The target is a CtsR family transcriptional regulator from a Clostridiaceae bacterium.

Target sequence: MSKISDSIEAILKQMLDENEGIAEFTRNELAEKMNCVPSQITYVLQTRFTNGMGYLKESRRGGGGSITIRRVEFSSPKQQLAQQIKSIPKSLSQQKAYLILDNLSEQDVIDESISKTVKSAVSHQALHKVPNMIVDQVRSDIFVNILLALYQQRNERGNK

Starting binder sequence: SSEEEKLKKEKEEMKKKFKELKKEAEKAVKKVRAEGGDQEKLNELFEILDQADKVLDEIDEVESVESVIEAYKELMERLNKLIQ

Structure prediction before any mutation:
């Protein structure tokens, strides 16, 4: 599951890299290539290729549907962080939080040490006393507060 | 010179005002998210933050604070409209 999702992500990123930030495919073709079901492609697109991570997706309706992914070029890490903050949903799972932090670290928006620290702070373990009904909402609020603090600190130190 | 010291103090006062403006904008981001996350309001708040940062980046190089004061007033007006 995580292994298959990682492989799908890697292939899509390779396609983006090879085609100047544009990847075009159908779910059926990619699922066949990756030996998985089309819903697993959809899952990866929804969790790892989000607008907050800098991806624009378009799809055509019809059997199997063509999908185009475009990678947005941010003018600065601060702009990328602002976009991410604006797109964080009111309910945020640990898995989605970790994927966001991994993307920010891979893009050099945050250091890997900061990524690991924030993961620990918003983990299920950190929130074990929070009722399940609200834990993802609490995680989202904490996550946004931390990212806003990082956003403010980045500018005070300068981008250079 | 006495004029250079006066300008330096004026710049430091304006830096403080812009830093407080940024704190108020951050509070407004949290409030807008709590109220439903209106994306147009969030976009404007981050524009206000970005413009405040650009002023702070350039303020040491100005020869007078007149334009800095006008920028502050404009950004505060925009911020106040969003939180009403």
């Amino acid at each position: 599951m995580s292994k298959i999702s990682d492989s799908i992500e890697a292939i899509l990123k390779q396609m983006l890299d090879e085609n100047e930030g544009i990847a075009e495919f159908t779910r059926n073709e990619l699922a066949e290539k990756m030996n998985c079901v089309p819903s697993q492609i959809t899952y990866v697109l929804q969790t790892r290729f989000t607008n907050g991570m800098g991806y624009l997706k378009e799809s055509r309706r019809g059997g199997g549907g063509s999908i185009t992914i475009r990678r947005v070029e941010f003018s600065s890490p601060k702009q990328q962080l602002a976009q991410q903050i604006k797109s964080i949903p009111k309910s945020l799972s640990q898995q989605k939080a970790y994927l966001i932090l991994d993307n920010l670290s891979e893009q050099d928006v945050i250091d890997e040490s900061i990524s690991k620290t924030v993961k620990s702070a918003v983990s299920h373990q950190a929130l074990h006393k929070v009722p399940n009904m609200i834990v993802d909402q609490v995680r989202s609020d904490i996550f946004v507060n931390i990212l806003l603090a990082l956003y403010q600190q980045r500018n005070e130190r300068g981008n250079k | 010179s006495s004029e250079e010291e006066k300008l330096k103090k004026e710049k430091e006062e304006m830096k403080k005002k812009f830093k407080e403006l940024k704190k108020e904008a951050e509070k407004a981001v949290k409030k807008v998210r709590a109220e439903g996350g209106d994306q147009e309001k969030l976009n404007e708040l981050f524009e206000i933050l970005d413009q405040a940062d650009k002023v702070l980046d350039e303020i040491d190089e100005v020869e007078s604070v007149e334009s800095v004061i006008e920028a502050y007033k404009e950004l505060m007006e925009r911020l106040n409209k969003l939180i009403q």

All structures and binding effects described here are predicted by computation, and none has been measured.

## Design 1: K8E

The substitution K8E, in the binder's first helix, leaves predicted binding about the same. Neither lysine nor glutamate keeps a steady contact with the target, which probably explains why reversing the charge matters so little. The starting design remains the template.

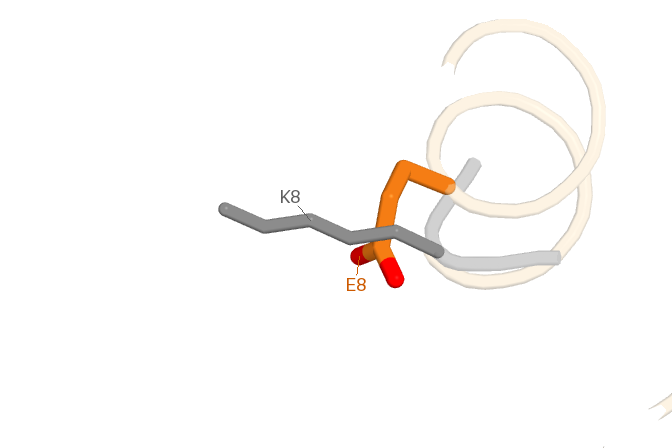
Close-up of K8E, with the old side chain gray and the new one orange; target residues, blue in these close-ups, are too distant to appear. Each close-up shows one of several predicted models, with close polar atoms joined by dashes; a bond that most other predictions lack is treated as absent in the text.

## Design 2: F46H

F46H, in the second helix, makes predicted binding far weaker. The template's phenylalanine rests against target residues A82, I85, K86, L148 and Y151, a largely nonpolar patch. With histidine, no reliable complex emerges. A smaller, more polar ring probably covers this patch poorly.

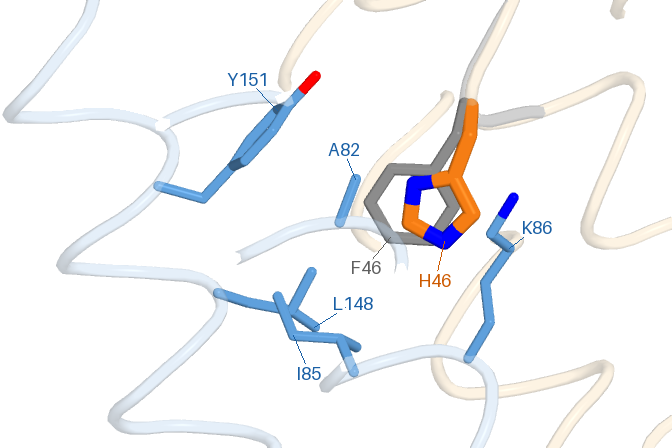
F46H laid onto the template's pose, with target A82, I85, K86, L148 and Y151.

## Design 3: L49W

Computed binding goes down sharply with L49W. This leucine, one helical turn beyond binder F46, touches target Y151. The variant's placement is uncertain, but tryptophan may simply be too bulky for the space.

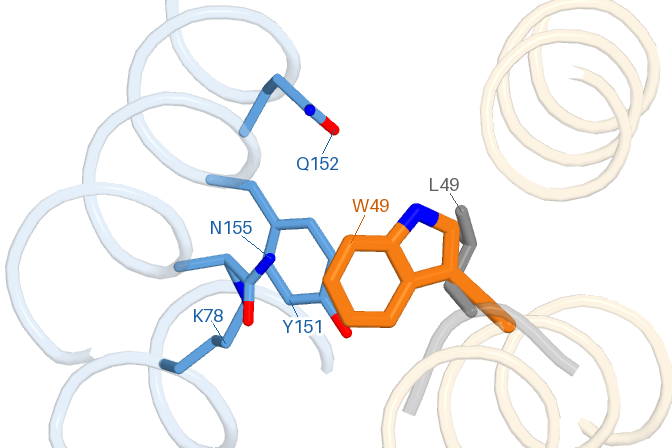
L49W with target K78, Y151, Q152 and N155.

## Design 4: K22R

K22R is level with the template by the score. In the first helix, the lysine makes hydrogen bonds to target Q152, one involving backbone. Arginine instead forms a salt bridge with target E156, apparently an even exchange, and is not adopted.

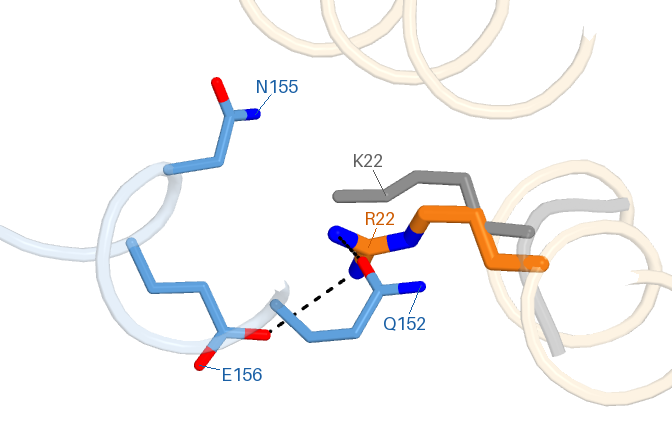
K22R with target Q152, N155 and E156.

## Design 5: K22V

With K22V, computed binding hardly moves. Valine only grazes target Q152, while binder A34 gains a backbone hydrogen bond to target K90. Together with the arginine result, this suggests that the lysine's bonds are dispensable, although the new contact could offer some compensation.

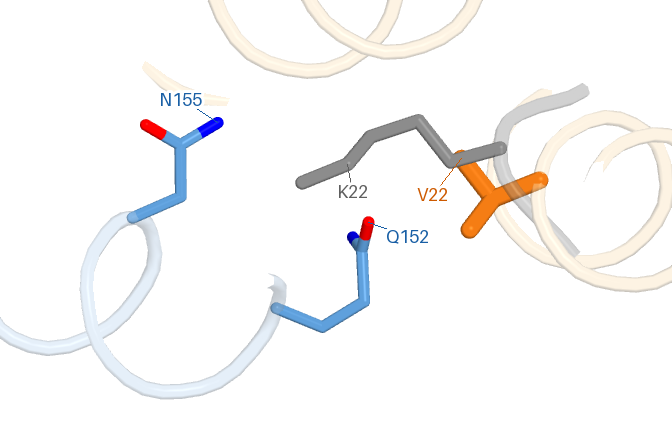
K22V with target Q152 and N155.

## Design 6: D53S

D53S is predicted to have little effect on binding. The aspartate, in the second helix, forms a salt bridge with target K78 and both touches and hydrogen-bonds to target N155. Serine keeps only a faint contact with K78. Elsewhere, binder K30 gains a hydrogen bond to target N145, and binder D50 comes near the similarly charged target E156. These shifts blur the comparison, but the salt bridge seems inessential.

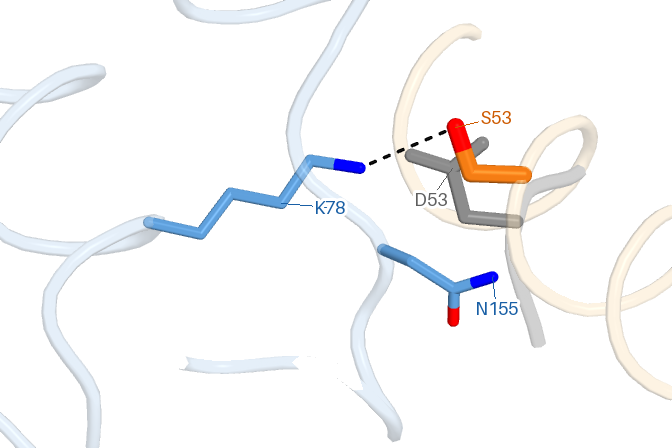
D53S with target K78 and N155.

## Design 7: L42Y

Predicted binding holds steady with L42Y. Both side chains lie against target K86 from the second helix, so this spot appears to have room for a ring. Binder R33 also gains a hydrogen bond to the backbone of target P89 and packing against target S140, without a clear benefit. The template is unchanged.

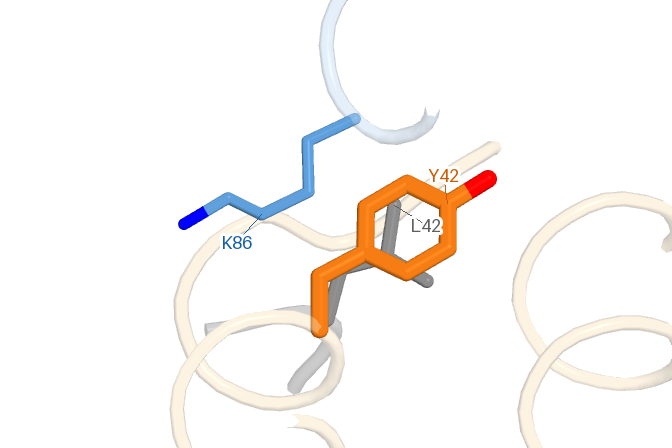
L42Y with target K86.

## Design 8: Q39L

Q39L is predicted to impair binding. Early in the second helix, glutamine hydrogen-bonds to the backbone of target K86. The variant has no dependable pose, but leucine's side chain cannot make such a bond, a plausible reason for the decline.

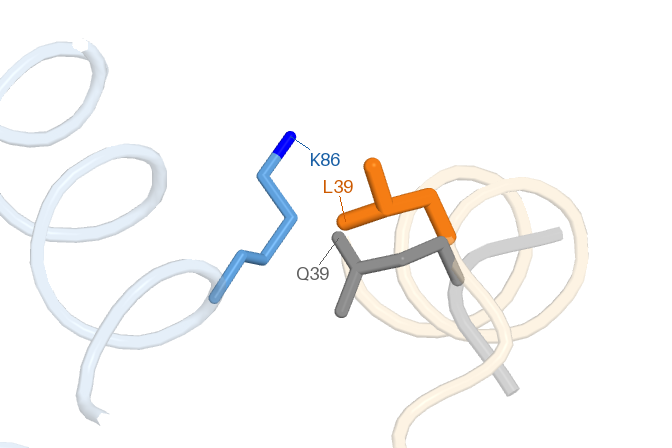
Q39L with target K86.

## Design 9: G36S

G36S makes no appreciable difference to computed binding. Glycine and serine alike just brush target K90 from the loop between the first two helices. Binder K22 loses its backbone hydrogen bond with target Q152, again suggesting that this bond matters little.

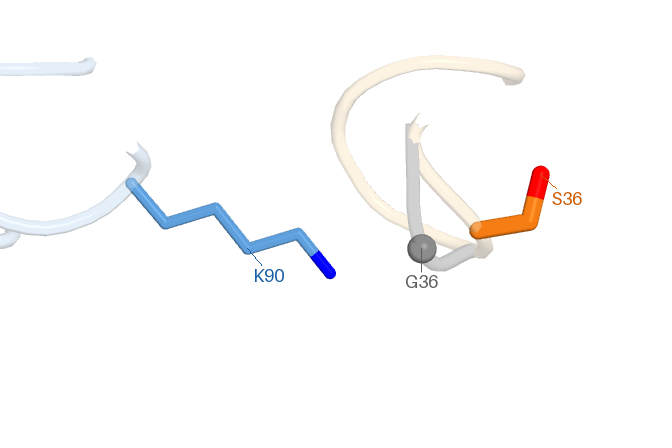
G36S with target K90.

## Design 10: F46Y

By the score, F46Y is far inferior to the template. Tyrosine adds only a hydroxyl to the ring that meets target A82, I85, K86, L148 and Y151, yet the complex can no longer be placed reliably. Since histidine also fares badly, the likely lesson is that this site needs a close, nonpolar fit.

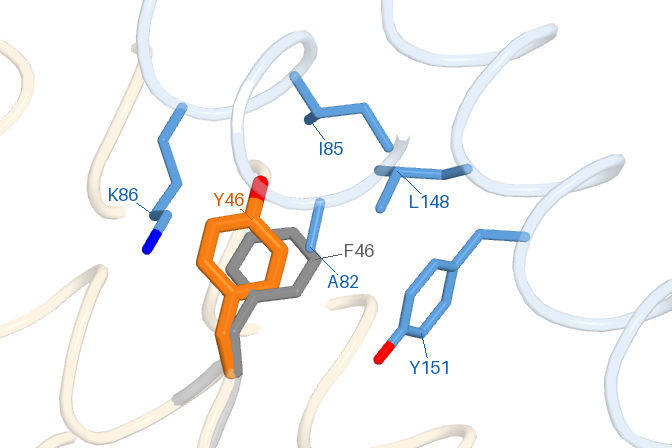
F46Y overlaid on the template's pose, with target A82, I85, K86, L148 and Y151.

## Design 11: V29F

Predicted binding is weaker with V29F. From the first helix, the compact valine sits against target L148. Phenylalanine is also hydrophobic, so size or shape is the likelier problem, though the variant's pose is too uncertain to confirm crowding.

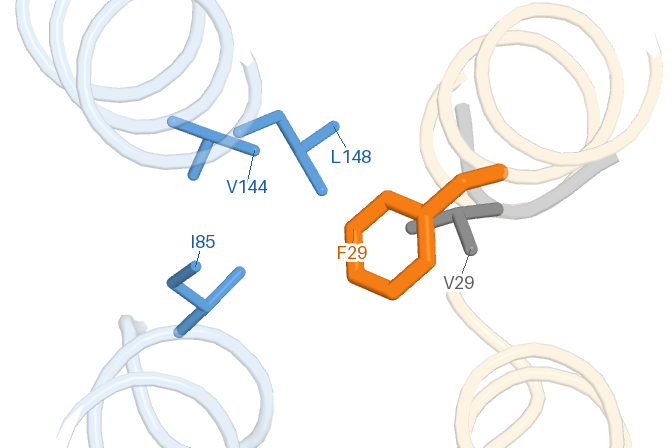
V29F with target I85, V144 and L148.

## Design 12: R33H

With R33H, computed binding goes up by a large margin. Near the end of the first helix, arginine hydrogen-bonds to target S140 and the backbone of target I88, forms a salt bridge with target D141 and touches target V144.

Histidine hydrogen-bonds to target S140, D141 and the backbone of P89, while nestling against S140 and V144. Binder K22 loses its backbone bond with target Q152. A compact, rigid ring that combines packing with hydrogen bonding seems to suit this site better than a long, flexible charged chain. This design becomes the template.

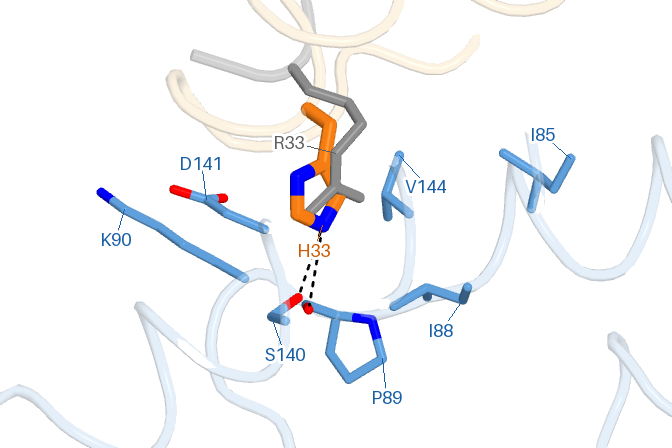
R33H with target I85, I88, P89, K90, S140, D141 and V144.

## Design 13: H33N

H33N is predicted to impair binding severely relative to the new template, and it yields no trustworthy pose. Asparagine can form hydrogen bonds, but it may lack the reach and ring surface with which histidine engages target P89, S140, D141 and V144. Polarity alone appears insufficient.

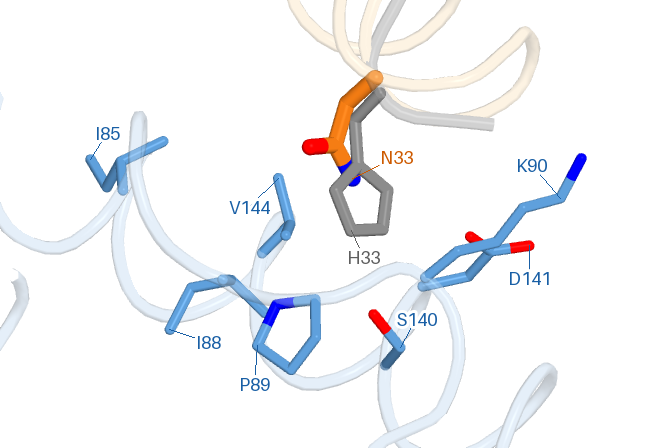
H33N with target I85, I88, P89, K90, S140, D141 and V144.

## Design 14: E26I

E26I makes predicted binding stronger. In the first helix, glutamate touches target L148; isoleucine keeps that contact and adds packing against target Q152. A branched hydrocarbon is probably a better neighbor for leucine than a charged group that prefers water. The template now carries both R33H and E26I.

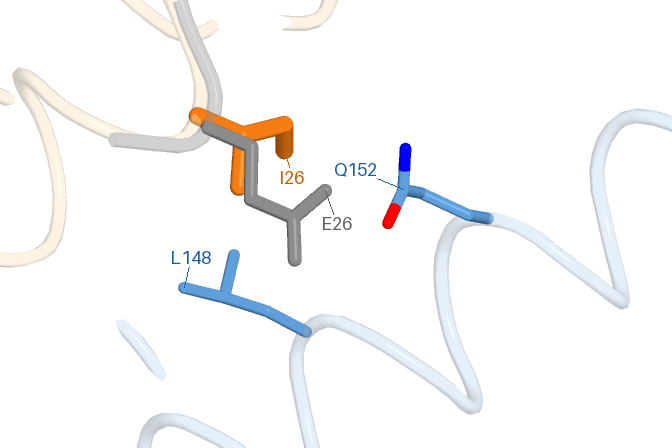
E26I with target L148 and Q152.

## Design 15: K30Y

Computed binding goes down steeply with K30Y. The template's lysine, one turn before binder H33, lies along target N145 and L148. Tyrosine contacts target D141 and N145 instead, and H33 loses its hydrogen bonds to target D141 and the P89 backbone. The bulky ring seems to disturb its neighbor's bonding while also giving up L148, so lysine stays.

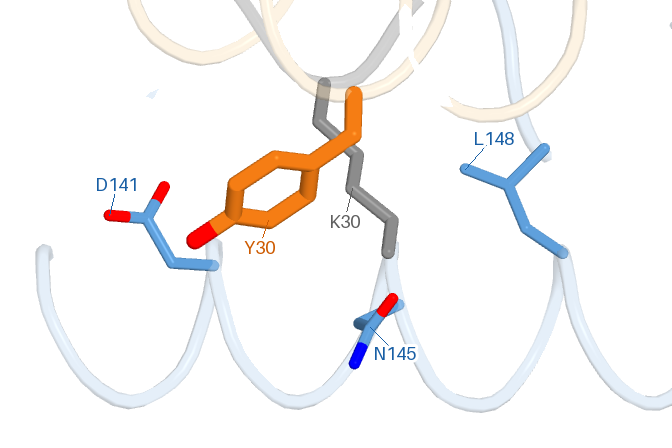
K30Y with target D141, N145 and L148.

## Design 16: H33F

H33F is greatly inferior by the score. Phenylalanine packs against target I85, K86 and V144 but makes none of histidine's hydrogen bonds to target P89, S140 and D141. Binder I26 also loses contact with target L148. Read alongside asparagine and arginine, this suggests that position 33 benefits from having both a ring and polar atoms.

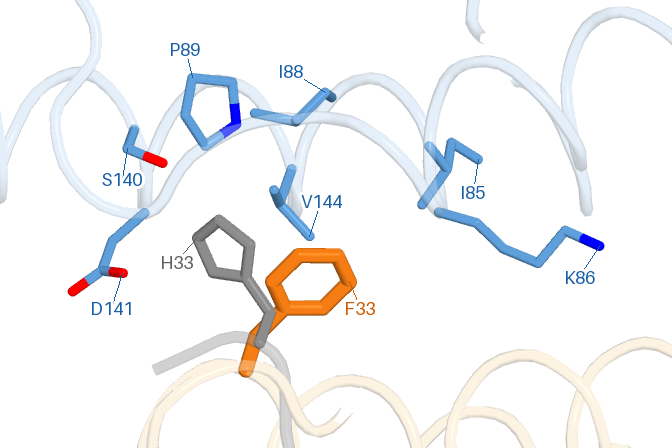
H33F with target I85, K86, I88, P89, S140, D141 and V144.

## What the predictions favor

The best design overall is design 14, which combines R33H and E26I. Its predicted binding is far stronger than the starting design's, and its interface is modelled with confidence.

Final binder sequence: SSEEEKLKKEKEEMKKKFKELKKEAIKAVKKVHAEGGDQEKLNELFEILDQADKVLDEIDEVESVESVIEAYKELMERLNKLIQ

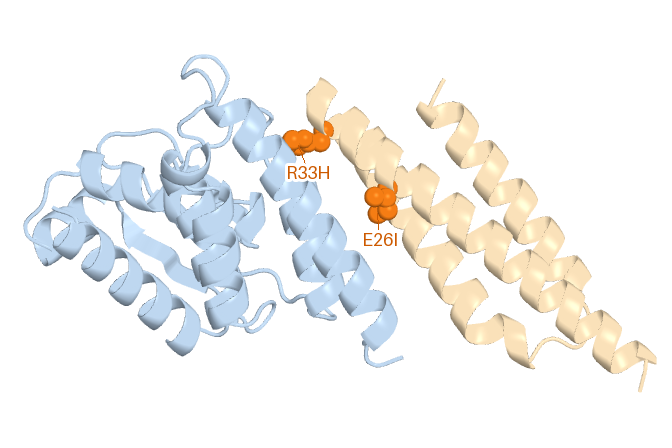
The whole final complex, with the target pale blue, the binder pale orange and the side chains changed by R33H and E26I as orange spheres.

The predictions favor a fitted hydrophobic center. Binder F46 covers the target patch of A82, I85, K86, L148 and Y151, while binder I26, V29 and the long side chain of K30 gather around target L148. Beside this center, they favor histidine at binder position 33, bonding to target S140, D141 and the P89 backbone, and glutamine at position 39, bonding to the backbone of target K86.

Binder positions 8, 22, 36, 42 and 53 tolerate the substitutions tried, with no clear gain. The changes to avoid are polar rings at position 46, bulky aromatics at 29, 30 and 49, and replacements at 33 or 39 that sacrifice hydrogen bonding or, at 33, the histidine ring.